# Nanobody changes at the surface of an Aeromonas AraC family regulator

The target is an AraC family transcriptional regulator from Aeromonas, possibly a single domain of it: MQGYILKNLSKKISIDELAAFVDLNPSYATTLFRKEVGLSPVEFIVSKRIEYVKFLLVTTNKPILDIAMDAGFGSSSRFYDAFTAAVNLTPVAYRKKHSKHHM

The starting binder is a nanobody (VHH) of 119 residues: QVQLAETGGGLVQPGGARTLSCAASESILLLEAVGWYRQAPGKPRELVAEIFVSGKKNYGDSLKGRFTISRDNAANTVNLQMNNLAPEDTALYYCNAEQVSLFKTDYYWGQGTQVTVSS

Modelled complex:
Amino acid sequence: MQGYILKNLSKKISIDELAAFVDLNPSYATTLFRKEVGLSPVEFIVSKRIEYVKFLLVTTNKPILDIAMDAGFGSSSRFYDAFTAAVNLTPVAYRKKHSKHHM
Amino acid sequence: QVQLAETGGGLVQPGGARTLSCAASESILLLEAVGWYRQAPGKPRELVAEIFVSGKKNYGDSLKGRFTISRDNAANTVNLQMNNLAPEDTALYYCNAEQVSLFKTDYYWGQGTQVTVSS
């Protein structure tokens, strides 16, 4: 199990495959995932959502909440909490700081 | 895809206590949040408590610290300890799970368990 997780992390295994894997050995697999990745499986998914949001904030003029929906967030409060915790800036402030090259 | 089963409801006297349990068909470690909502007749459904995969907890505004949510990873359950119950707490209590994937969030609901507080 450890070898499978380690080998497949470098191949960016799908979240669905990980969910099936954790269901077989939930506590052990989650602990191992966190040890090797530094995040729980759910935290990892949310971190990837935030990376996608950051990309769209910088590369588009889309409304912030439309970007959050595109990334899969189910509510604005969940989105703002996750973004602020990860980035330490509001989405508006992040966009303003990083997308000024074409103004 | 996630099935939720509530247990622990029933009739209780004012001032009494009760623990509700929500069993999930999927590992709760793969769910962003699992929580309890309640709905009294003629009222909107409201948040009672939720626990995030991180261990962070969130409580509804009207509970005055009487309720405690906890997670039992070995049993794969999320439990709600309710103390000092009052007639205003009479409601159908639902378990809810929030499952995240890369580009969507799914929500699942149990059938509910009735808690009735009467004198």

The site is largely helical. It runs from target V22 and P26, across V42 to Y52, to the G72–S75 loop and nearby R78. The nanobody approaches it with all three CDRs and is numbered sequentially, not by an antibody scheme.

All structures and binding effects here are computed rather than measured, and may be mistaken. Each mutant is made from, and compared with, the best design so far, called the reference. Changes are always in the binder, and target residues are labelled as such.

## The face around target V42, R49 and R78

E32->K/F52->L alters a CDR1 glutamate lying against target V42 and a CDR2 phenylalanine lying against target R78. The pair is predicted to weaken binding greatly, and the mutant has no reliable docked structure. A lysine near the arginine could be repelled, but this mutant cannot separate the two changes.

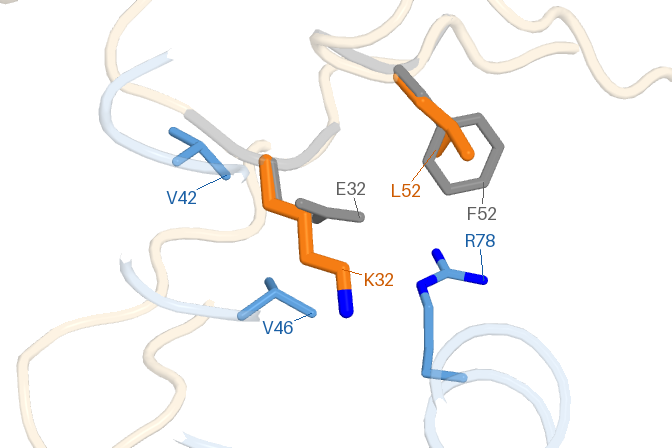
E32->K/F52->L is laid onto the reference pose near target V42, V46 and R78, with old side chains in gray, new ones in orange and target residues in blue. Dashes in these pictures mark polar contacts in a single prediction; the discussion ignores those that don't recur across predictions.

K104->G removes the side chain of a CDR3 residue whose backbone hydrogen-bonds to target R49. Predicted binding is much weaker, with no dependable pose. Glycine could in principle make the same bond, so the cost may come from its flexibility, which would leave the loop less ready to adopt its bound shape.

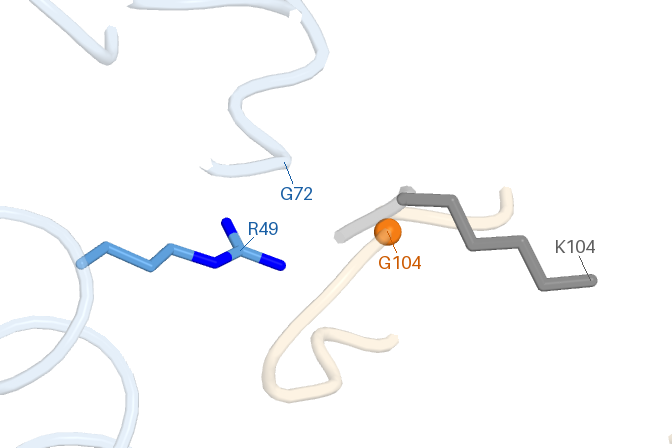
Close-up of K104->G with target R49 and G72.

V100->Y enlarges a CDR3 residue that rests on target R49. This change is predicted to strengthen binding, and the mutant becomes the reference. The tyrosine keeps that contact and also reaches target V42, I45 and V46, while the backbone of binder L102 gains a hydrogen bond to target R49. The ring probably covers a hydrophobic patch that valine is too short to reach.

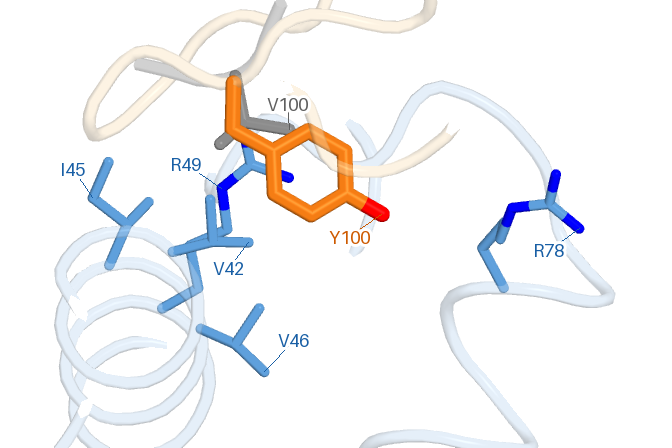
Close-up of V100->Y with target V42, I45, V46, R49 and R78.

## CDR1, CDR2 and the tip of CDR3

S27->M lengthens a CDR1 serine that sits against target P26. The mutant is predicted to bind far more weakly and cannot be placed with confidence. Methionine is a chemically reasonable neighbor for proline, and the contacts do not explain the loss.

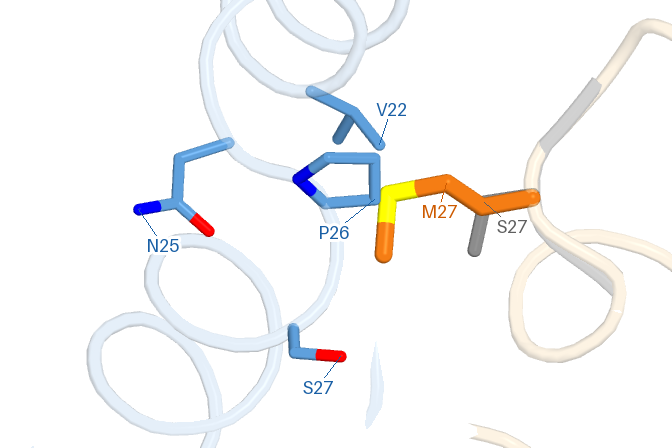
S27->M is laid onto the reference pose beside target V22, N25, P26 and S27.

E32->D/F103->L shortens the glutamate beside target V42 and replaces the CDR3 ring that contacts target Y52 and A71. Together they are predicted to weaken binding sharply, leaving the pose uncertain. Aspartate has less reach and leucine lacks a flat aromatic face, so either or both could be responsible.

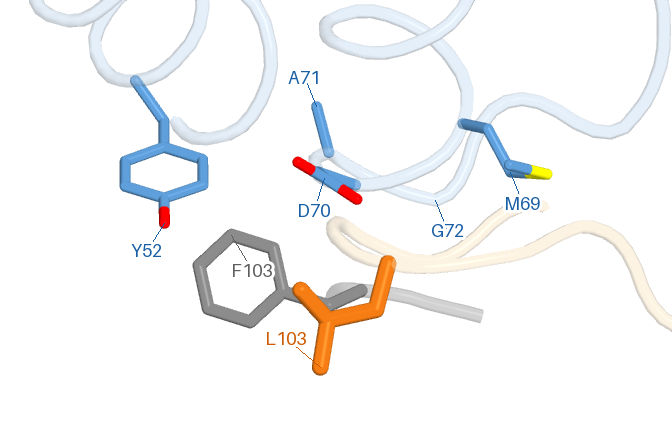
F103->L is laid onto the reference pose among target Y52, D70, A71 and G72.

F52->L now replaces the ring against target R78 with no accompanying change. It is predicted to strengthen binding and is carried forward alongside Y100. The leucine only grazes the arginine, but binder E32 gains a salt bridge to it. Binder K56 also pairs with target D81, and binder F103 settles against target R49.

The smaller side chain may let the charged groups approach one another. The result also casts suspicion on K32 in the earlier double mutant, although that design lacked Y100.

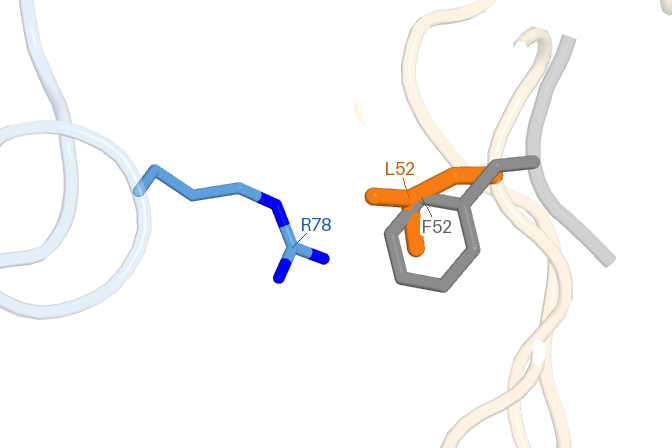
Close-up of F52->L with target R78.

E32->F puts an aromatic ring in place of the glutamate that now both touches target V42 and pairs with target R78. A large loss of binding is predicted, and no convincing complex emerges. Phenylalanine might suit the valine but cannot form the salt bridge. With the lysine and aspartate mutants, this suggests a need for both negative charge and reach, though those two each carry a second change.

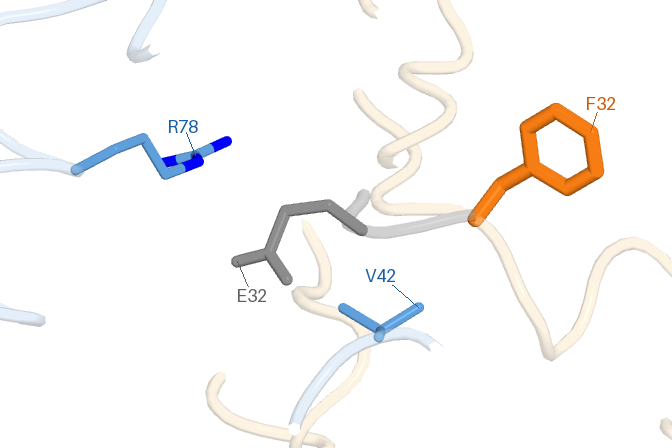
E32->F is laid onto the reference pose near target V42 and R78.

V53->W adds bulk to a CDR2 residue in contact with target V42. The change is predicted to weaken binding considerably. Tryptophan touches target V42 and E43, but binder L30 loses its contact with target V22, and binder F103 its contact with target R49. The large ring seems to shift the nanobody, gaining a local contact at the expense of more distant ones.

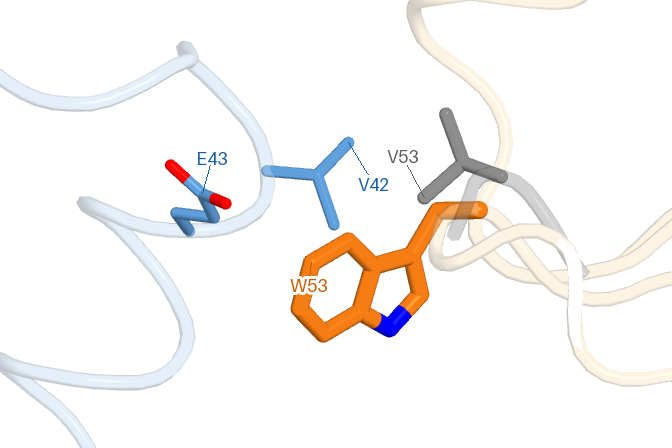
Close-up of V53->W with target V42 and E43.

## CDR3 and the neighboring CDR1 residues

E98->V/Y100->T changes two CDR3 residues: the glutamate that lies along target R78 and forms a salt bridge with it, and the tyrosine covering target V42, I45, V46 and R49. Binding is predicted to fall steeply, and the mutant has no trustworthy pose. Valine cannot pair with arginine, and threonine is about as short as the original V100. Both losses are plausible causes, and their shares are unknown.

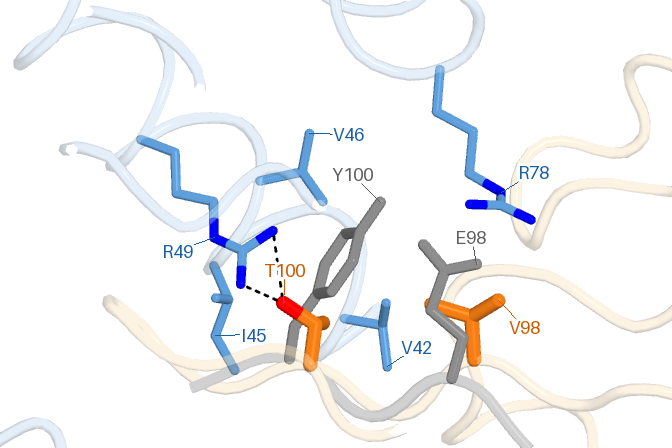
Close-up of E98->V/Y100->T with target V42, I45, V46, R49 and R78.

T105->V exchanges a hydroxyl for a methyl group. The threonine hydrogen-bonds to target R49, binds the backbone of target G72 through both its side chain and its own backbone, and touches target G74. The exchange is predicted to weaken binding severely, with no well-defined complex. Because the two side chains are nearly the same shape, the hydroxyl's hydrogen bonds are probably what matters.

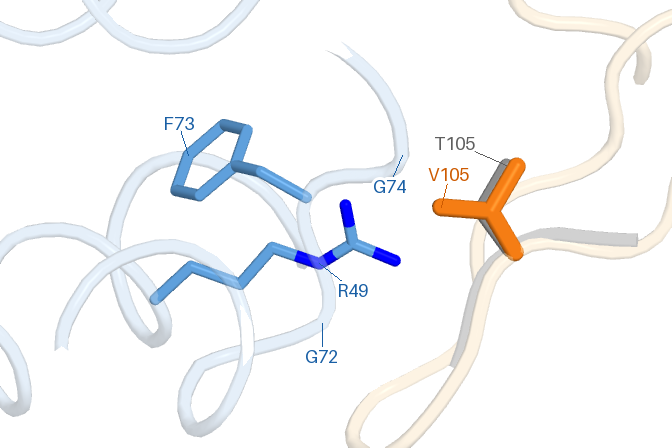
T105->V is laid onto the reference pose beside target R49, G72, F73 and G74.

L31->H alters a CDR1 leucine that only brushes target V42. The prediction is much weaker binding and an unresolved pose. So faint a contact does not account for this; the leucine may instead support the shape of CDR1.

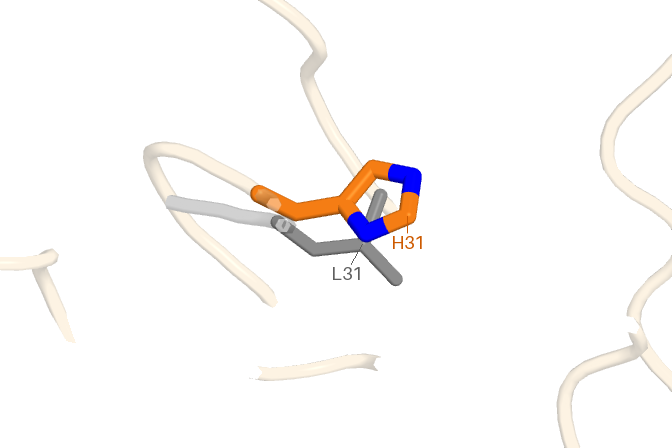
Close-up of L31->H, with no target residue near enough to be drawn.

A33->L enlarges an alanine at the fringe of target R78. It is predicted to weaken binding by a wide margin, and the mutant does not dock reliably. There may be too little room for leucine next to binder E32 and the other residues gathered around the arginine.

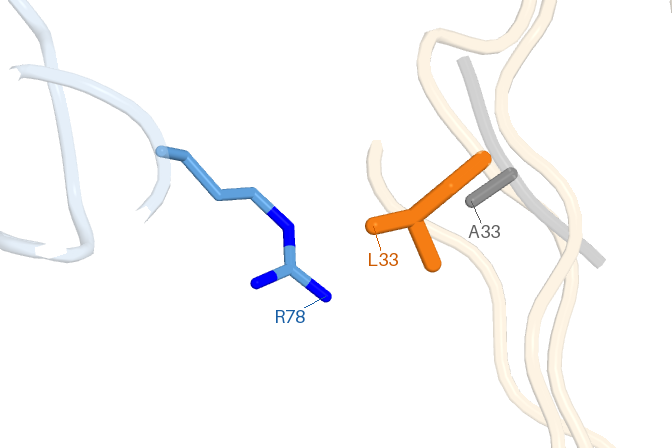
Close-up of A33->L with target R78.

K104->R keeps the positive charge at a position that binds target R49 through its backbone. Predicted binding is essentially unchanged, and the reference keeps its lysine. Arginine makes the same backbone bond, as expected if the side chain has little direct role at the interface.

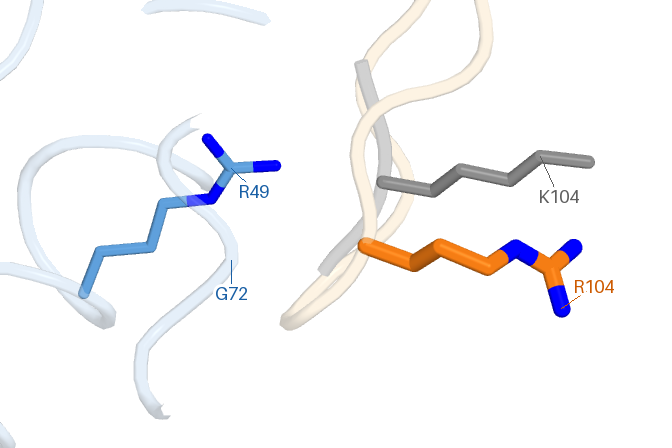
Close-up of K104->R with target R49 and G72.

## The rim of the site and the arginine contacts

L29->F/S101->Y introduces two rings, replacing a CDR1 leucine that skims target V42 and a CDR3 serine whose backbone bonds to target R49. The combination is predicted to weaken binding and is set aside. F29 only lightly touches target T30 and V42. Y101 keeps the backbone bond, contacts target S14 and D16, and hydrogen-bonds to the latter. These added contacts do not explain the decline, which cannot be assigned to either change.

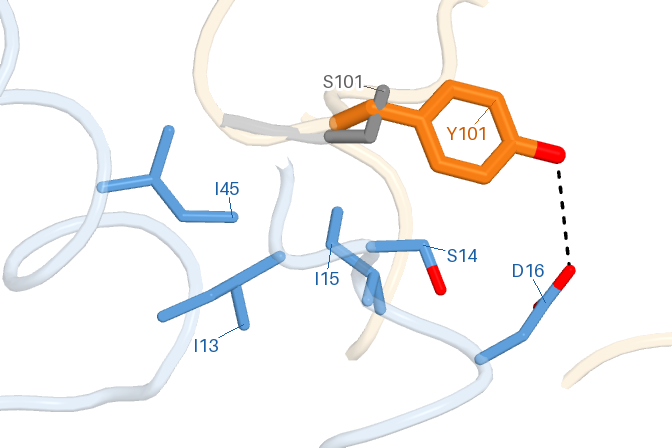
Close-up of S101->Y with target I13, S14, I15, D16 and I45.

S27->M/L29->E changes the serine against target P26 and the leucine at the edge of target V42. This pair is predicted to strengthen binding, and both changes enter the reference. M27 contacts target P26 and target S27, while E29 remains barely in touch with target V42.

Methionine may supply extra packing, and glutamate may suit an exposed position better than leucine does. Yet S27->M alone was predicted to be strongly unfavorable before L52 was present. Its effect therefore seems to depend on E29, L52 or both, and neither new residue can be credited alone.

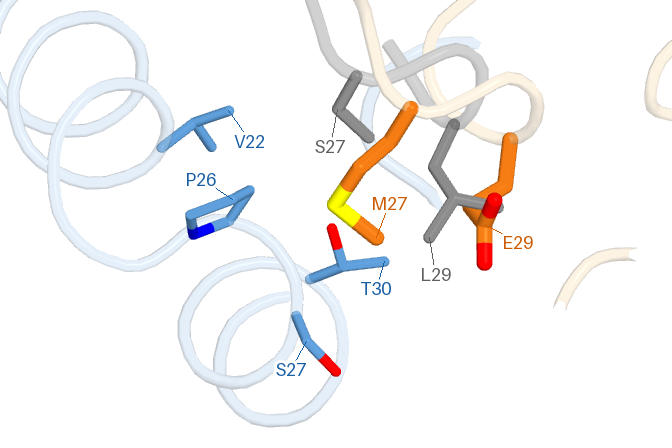
Close-up of S27->M/L29->E with target V22, P26, S27 and T30.

E98->W/K104->Y places aromatics at the glutamate paired with target R78 and the lysine whose backbone bonds to target R49. The mutant is predicted to bind much more weakly, and its placement is uncertain. Losing the salt bridge is a likely cause, as in the other mutant lacking E98, but crowding by either ring could contribute.

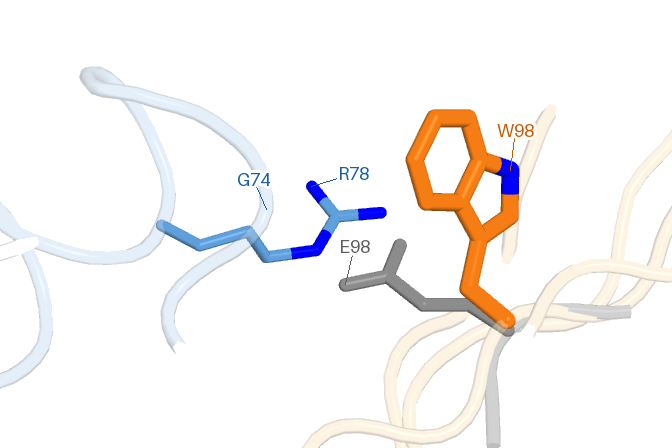
E98->W is laid onto the reference pose near target G74 and R78.

K104->S puts a small, neutral side chain at that same backbone contact with target R49. No appreciable change in binding is predicted, so the reference stands. The bond persists, and binder L30, S101 and L102 gain contacts with target I15, K12 and S10, respectively, while binder T105 loses its backbone-to-backbone bond with target G72. Since serine and arginine are both tolerated, the problem with glycine is more likely flexibility than lost charge.

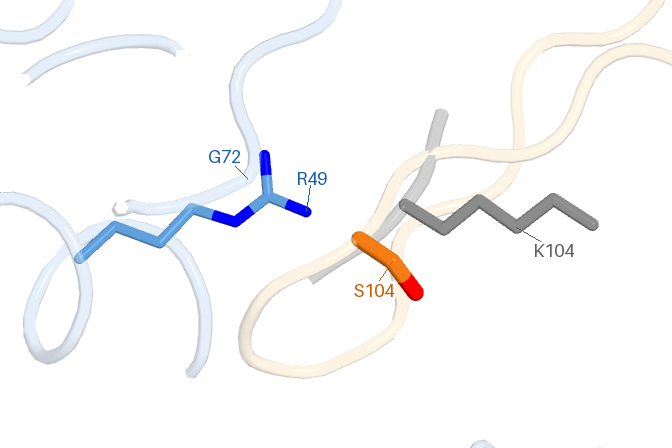
Close-up of K104->S with target R49 and G72.

N58->S shortens a CDR2 asparagine in marginal contact with target R78. The mutant is predicted to bind about as well as the reference and is not adopted. Serine makes no consistent target contact, and binder L52 no longer rests on the arginine. Both contacts appear to be dispensable.

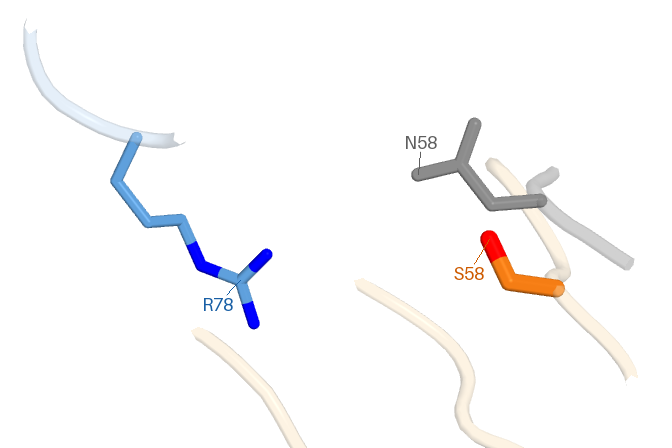
Close-up of N58->S with target R78.

## The whole interface

The best design carries S27->M/L29->E/F52->L/V100->Y. It is predicted to bind much more strongly than the starting nanobody, and its interface is modelled with confidence.

Its sequence is: QVQLAETGGGLVQPGGARTLSCAASEMIELLEAVGWYRQAPGKPRELVAEILVSGKKNYGDSLKGRFTISRDNAANTVNLQMNNLAPEDTALYYCNAEQYSLFKTDYYWGQGTQVTVSS

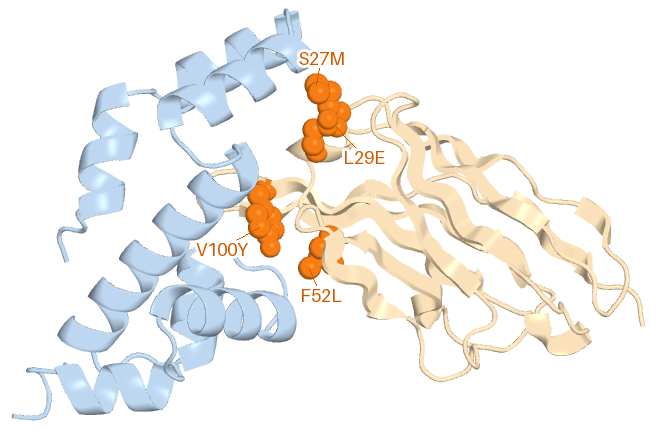
The whole complex shows the target in pale blue and the binder in pale orange, with side chains that differ from the start as orange spheres.

The predictions favor a binder that engages both target arginines and covers the hydrophobic patch nearby. Target R78 pairs with glutamates at binder positions 32, 50 and 98, and target D81 with binder K56. Position 50 is untested, and position 98 is changed only in double mutants. Leucine is preferred to phenylalanine at position 52, apparently because it leaves room for this charged network.

Target R49 is held by the backbone of binder residues 101, 102 and 104 and by T105, whose hydroxyl also links to target G72. Position 104 accepts lysine, arginine or serine. Tyrosine at position 100 covers target V42, I45 and V46, while binder F103 lies against target R49, Y52 and A71. At the CDR1 edge, M27 with E29 is favored as a pair in the presence of L52.

The predictions argue against removing the acids around target R78 or the hydroxyl at binder position 105. They also disfavor glycine at 104, histidine at 31, and added bulk at 33 or 53, where small side chains appear to fit best.